# Side-chain chemistry in a minibinder against a DarT domain-containing protein

The target is a DarT domain-containing protein from Gammaproteobacteria.

Target sequence: MTVKDALLRKNISEVLHFTTNRGLVGALAARALLSRAQLPKEKLLEHVLHLNSQYRAEAQPYFDKQEHWLDFVNLSISAVNSRFFSISRRWHLHEDIWWTILSFDSVIATHDGVRFATTNNSYEHCERGHGEAGFEQLFKPSISCKGSWVVYRKNRPSNLPTCEQAEILYPRSLSIDYLRKVYVANTEAQDIVVGWLEEFDVKDVHAVVEPSKFEGIPNR

Starting binder: MTLEEIAEQAPHGEPFDVLEILQEYMDENEDKMTPEEIKEAEKIAVFLMFMLGMITPNDFEEMVK

All structures here are predicted, and each verdict on binding is computed from them rather than measured.

## 1. Phe16Asn

Phe16, in binder helix 2, rests against target Arg83, Phe84, Ile87 and Tyr123. With asparagine, predicted binding is greatly improved, and this mutant becomes the parent. Asn16 still touches target Tyr123 and hydrogen-bonds to target Asn120. This partly polar site probably accommodates a bulky, rigid ring poorly.

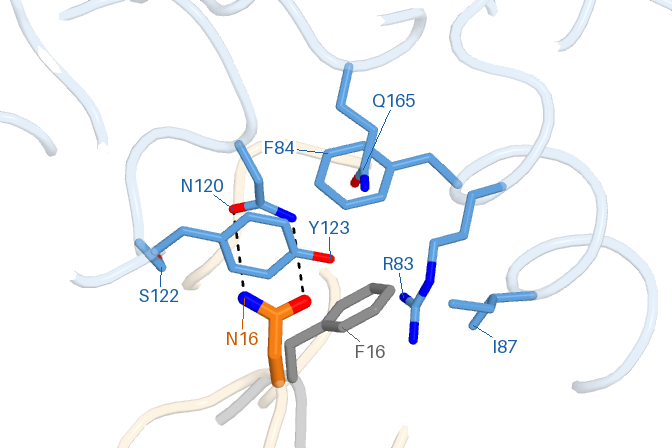
Phe16Asn, with the old side chain gray, the new one orange, and target residues including Asn120 and Tyr123 blue. Dashes in these pictures mark polar contacts in a single prediction; only those that persist from model to model count as bonds in the text.

## 2. Gln23Trp/Met26Tyr

In helix 2, Gln23 hydrogen-bonds to target Trp91 and, through its backbone, to target Arg90; Met26 also touches Trp91. Computed binding goes down, so the parent stays. Tyr26 switches to target His92, while Trp23 keeps the packing but loses both hydrogen bonds. Either mutation could loosen the fit around Trp91.

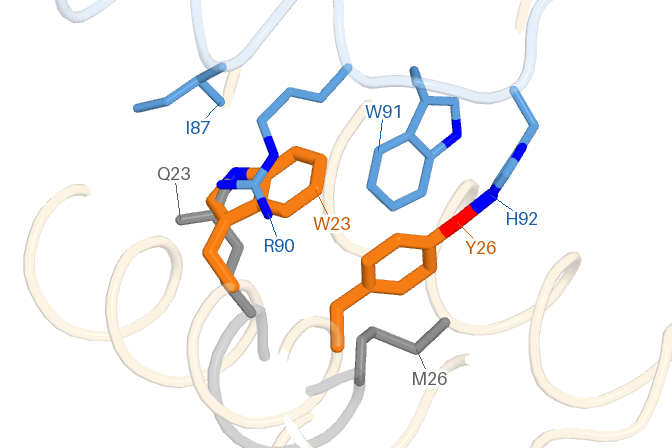
Gln23Trp/Met26Tyr beside target Arg90, Trp91 and His92.

## 3. Glu8Asp

Glu8, in helix 1, contacts target Asn52 and Tyr55. Predicted binding is essentially unchanged, and the mutation is not kept. The shorter aspartate only grazes Asn52, suggesting that the Tyr55 contact contributes little.

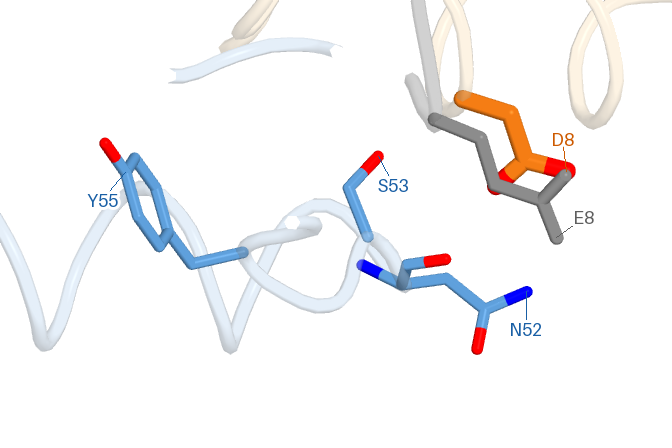
Glu8Asp near target Asn52 and Tyr55.

## 4. Ala7Ser

Ala7, also in helix 1, lies against target Leu51. Computed binding holds about level, and alanine stays. Ser7 merely brushes target Leu51 and Asn52, so this position seems peripheral.

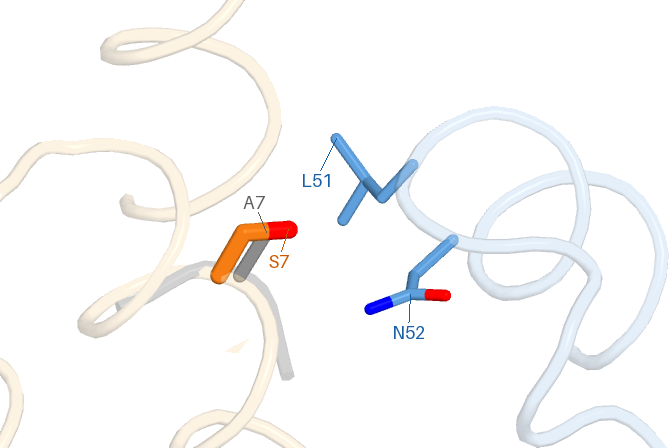
Ala7Ser with target Leu51 and Asn52.

## 5. Asp27Gly/Leu52Met

Asp27, in helix 2, forms a salt bridge with target Arg90; Leu52, in helix 3, skims target Phe84 and nearby residues. The mutant is a poorer predicted binder and is dropped. Met52 settles against Phe84, but Gly27 loses the bridge. That loss, or glycine's tendency to destabilize helices, may outweigh the added packing.

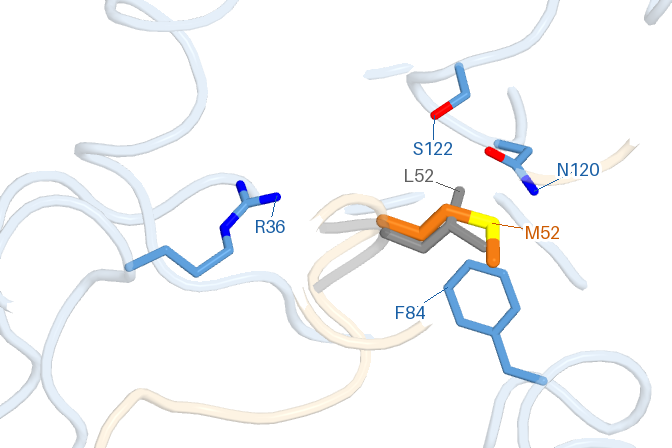
Leu52Met near target Arg36 and Phe84.

## 6. Asn16Met/Glu42Arg

Asn16 contacts target Asn120 and Tyr123, while Glu42, in helix 3, leans on target Trp91. Computed binding goes up, and both mutations are carried forward. Met16 gives up the Asn120 hydrogen bond but lies against target Arg83, Ile87 and Tyr123. Arg42 hydrogen-bonds to the target's Trp91 backbone and His94. Flexible methionine may fit where phenylalanine is awkward, and arginine supplies donors that glutamate lacks, but their contributions cannot be separated.

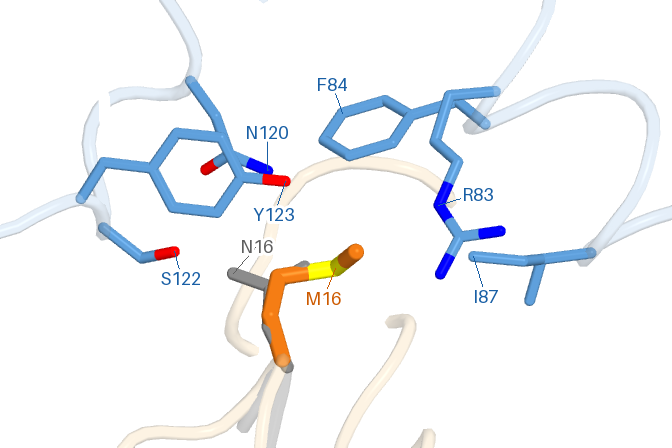
Asn16Met among target Arg83, Ile87 and Tyr123.

## 7. His12Tyr

His12, in a binder loop, touches target Glu58. Predicted binding is about the same, so the parent stands. Tyr12 hydrogen-bonds to the backbone of target Glu58 and Ala59, perhaps only replacing bonds to water.

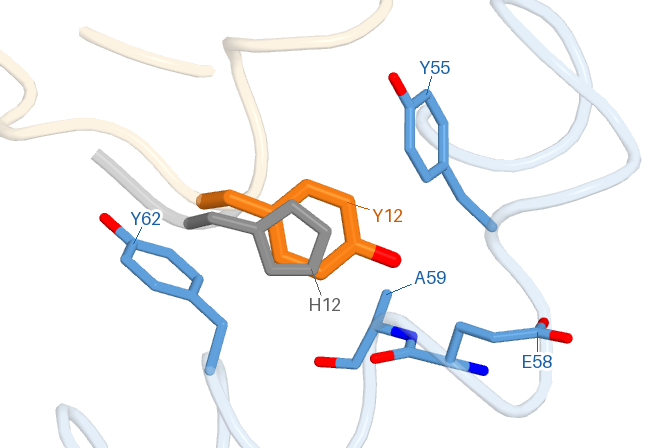
His12Tyr beside target Glu58 and Ala59.

## 8. Asp17Gln/Leu52Thr

Asp17, in helix 2, pairs with target Lys146, and Leu52 makes only glancing contacts. Computed binding hardly moves, and neither mutation is retained. Gln17 loses the salt bridge, while Thr52 meets target Phe84. The bridge may be dispensable, or the effects may cancel.

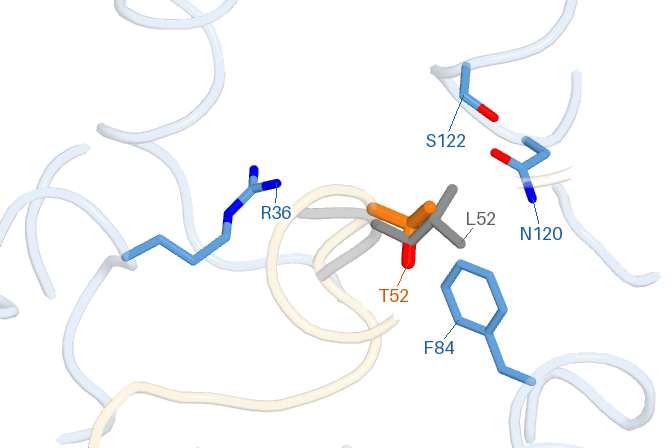
Leu52Thr near target Phe84 and Asn120.

## 9. Val46Ile/Ile55Leu

Val46, in helix 3, has no lasting target contact; loop residue Ile55 grazes target Arg36 and His92. This mutant is a better predicted binder and becomes the parent. Leu55 remains marginal, but Ile46 reaches target His47, as does binder Lys43. Isoleucine's extra carbon plausibly fills a gap, although neither mutation is tested alone.

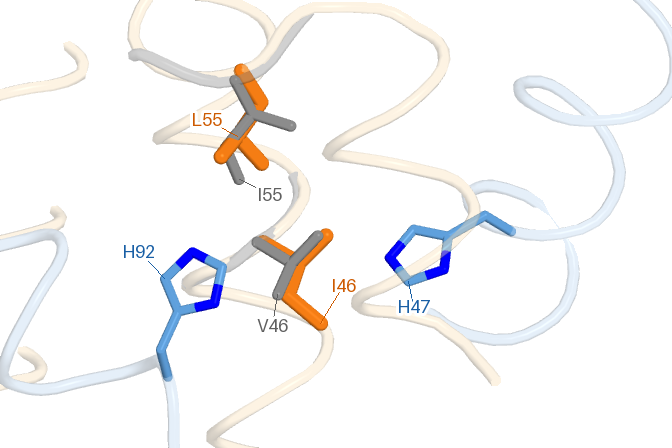
Val46Ile/Ile55Leu with target His47 and His92.

## 10. Phe60Ser

Phe60, in helix 4, covers target Leu39, Leu44 and His47. Predicted binding is reduced, so phenylalanine stays. Ser60 makes no persistent contact, and binder Lys43 also loses His47. A small polar side chain probably leaves this largely hydrophobic patch uncovered.

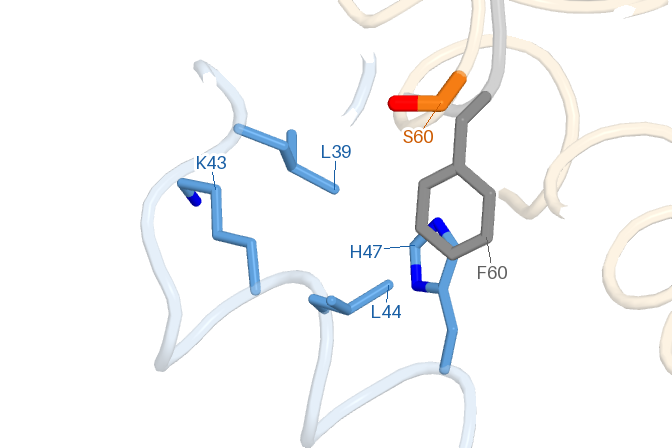
Phe60Ser facing target Leu39, Leu44 and His47.

## 11. Glu8Lys/Ala45Leu

In this parent, Glu8 has no stable target partner, and Ala45, in helix 3, sits against target Trp91. Computed binding goes down sharply, and the mutant is discarded. Lys8 touches target Tyr55. Leu45 still meets Trp91, but binder Leu22 no longer does. Crowding by the larger side chain at 45 is a likely cause, though the charge reversal may contribute.

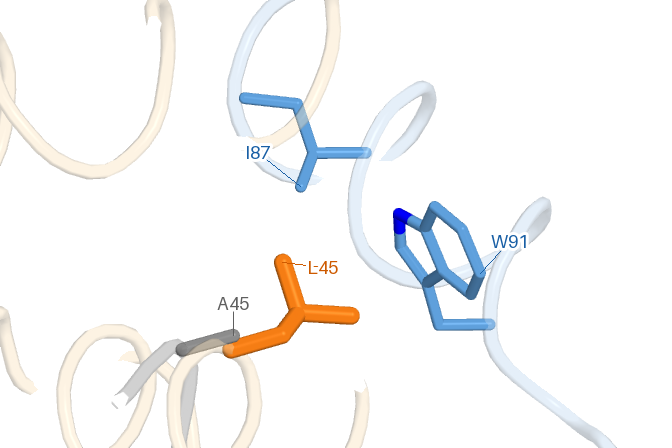
Ala45Leu beside target Ile87 and Trp91.

## 12. Pro15Ile/Ala45Asp

Pro15, at the start of helix 2, touches target Ser122, and Ala45 abuts target Trp91. The result is a far poorer predicted binder, and the parent stays. Ile15 contacts target Tyr62 instead. Asp45 hydrogen-bonds to Trp91, which loses its packing with binder Leu22 and its hydrogen bond with binder Gln23. Position 45 may tolerate neither bulk nor charge, though losing proline could also reshape the helix start.

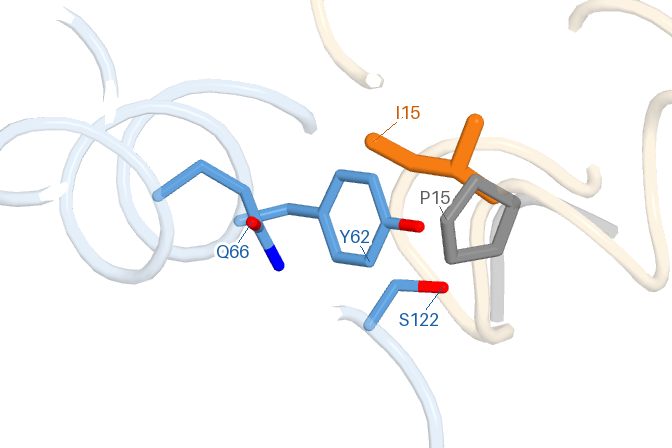
Pro15Ile near target Tyr62 and Ser122.

## 13. Leu22Ile

Leu22, in helix 2, lies against target Trp91. The swap reduces predicted binding and is not kept. Ile22 still touches Trp91, so the local contacts do not explain the result; branching nearer the backbone may suit the helix less well.

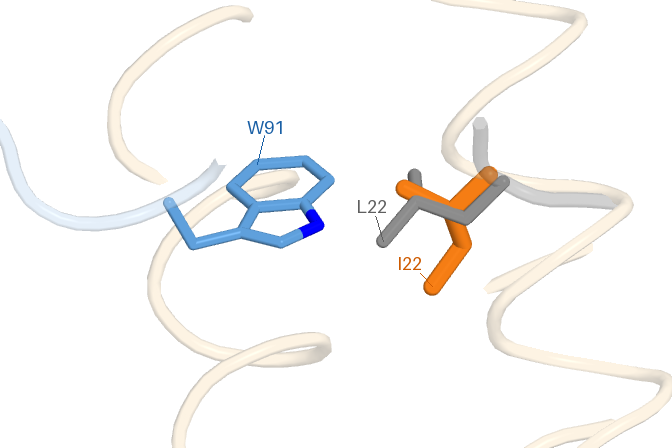
Leu22Ile next to target Trp91.

## 14. Glu4Gln

Glu4, in helix 1, makes no consistent target contact. Predicted binding is effectively unchanged, as is the parent. Gln4 only brushes target Leu51 and Asn52, suggesting that charge matters little here.

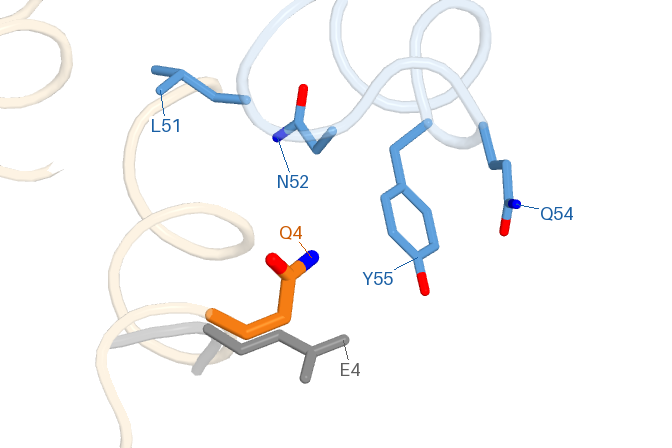
Glu4Gln near target Leu51 and Asn52.

## 15. Leu19Ile/Met54Ser

Leu19, in helix 2, touches target Ile87, and loop residue Met54 spans target Phe84 and Ile87. Computed binding goes down, and both mutations are dropped. Ile19 keeps its contact, but Ser54 reaches only Phe84. Lost hydrophobic coverage is a plausible cause, though isoleucine may share responsibility.

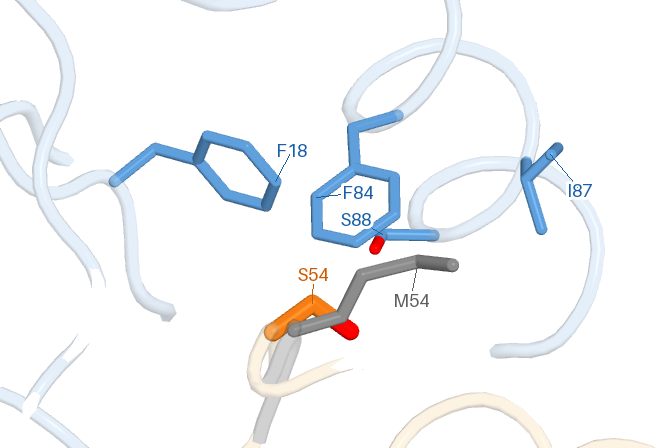
Met54Ser with target Phe84 and Ile87.

## 16. Glu4Ser/Asp59Asn

Glu4 lacks a firm target partner, while Asp59, in helix 4, hydrogen-bonds to target Thr19. Predicted binding is reduced, so the parent stands. Ser4 grazes target Tyr55, and Asn59 keeps the Thr19 bond. Since position 4 tolerates neutral glutamine, the lost charge at 59 is the likelier cause: an amide generally accepts hydrogen bonds more weakly than a carboxylate.

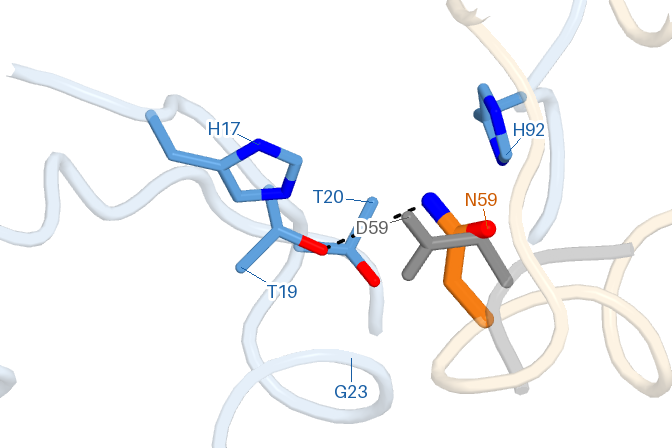
Asp59Asn among target His17, Thr19 and Thr20.

## 17. Glu14Asp/Arg42Met

Loop residue Glu14 hydrogen-bonds to target Ser122, and Arg42 to the backbone of target Trp91. This mutant is a poorer predicted binder and is set aside. Asp14 trades Ser122 for a salt bridge with target Lys146. Met42 still touches target Trp91 and Leu93, but its side chain cannot donate a hydrogen bond. Either lost bond could matter.

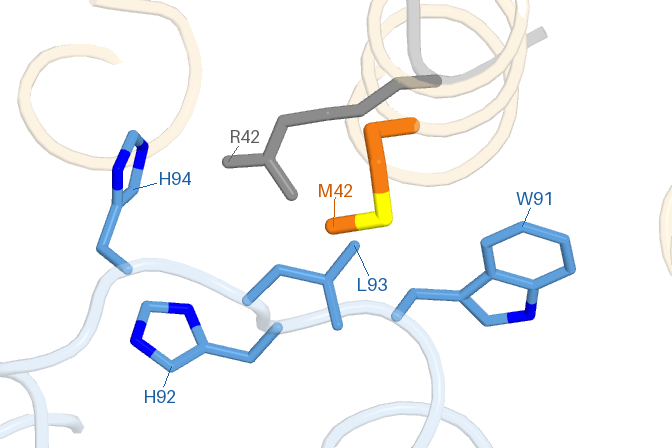
Arg42Met beside target Trp91 and Leu93.

## 18. Gln23Asn

Gln23 both packs against and hydrogen-bonds to target Arg90 and Trp91. With asparagine, computed binding goes down, so glutamine stays. Asn23 still bonds to Trp91 but no longer packs against it, and its backbone bond to Arg90 disappears. The shorter amide apparently lacks the reach to engage both fully.

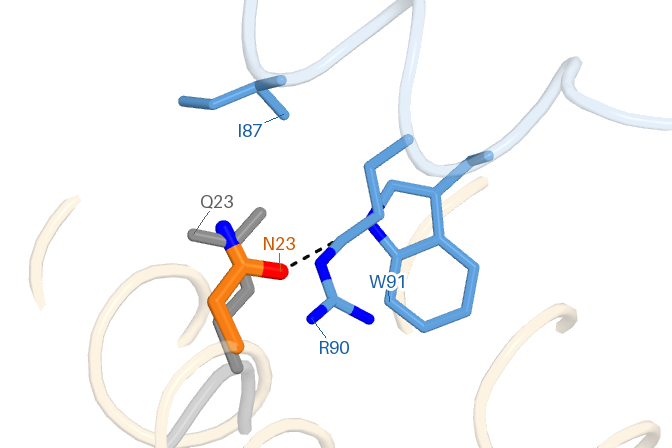
Gln23Asn with target Arg90 and Trp91.

## The design and what the target wants

The best design is mutant 9, a far better predicted binder than the start. It carries Phe16Met/Glu42Arg/Val46Ile/Ile55Leu.

Final binder: MTLEEIAEQAPHGEPMDVLEILQEYMDENEDKMTPEEIKEARKIAIFLMFMLGMLTPNDFEEMVK

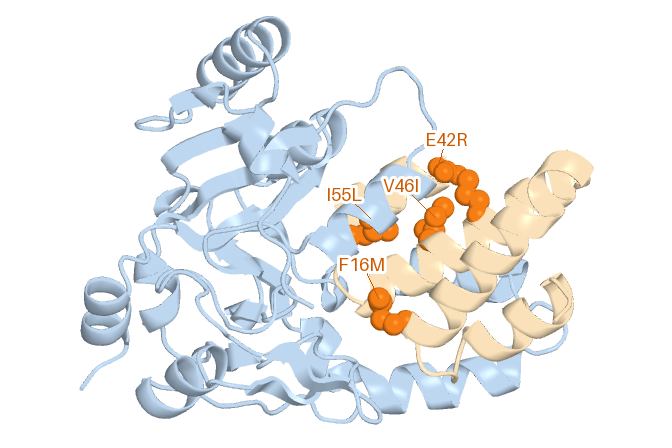
The whole final complex, with the target pale blue, the binder pale orange and side chains that differ from the start as orange spheres.

The predictions favor a close fit around target Trp91. On the binder, that means leucine over isoleucine at 22 and the longer amide, glutamine, at 23. Paired mutations also point to a small alanine at 45 and a long hydrogen-bond donor, arginine, at 42.

At binder position 16, facing target Tyr123, the predictions favor asparagine or flexible methionine over phenylalanine. The target patch around Leu39, Leu44 and His47 instead suits the binder's aromatic Phe60, probably helped by Ile46. Less certainly, the predictions favor hydrophobic Met54 against target Phe84 and Ile87, and aspartates at binder positions 27 and 59, facing target Arg90 and Thr19.

The changes to avoid are added bulk or charge at binder position 45 and serine in place of large hydrophobic contact residues. Single mutations in helix 1 and at position 12 leave computed binding about level, and an extra hydrogen bond alone does not ensure a better predicted binder.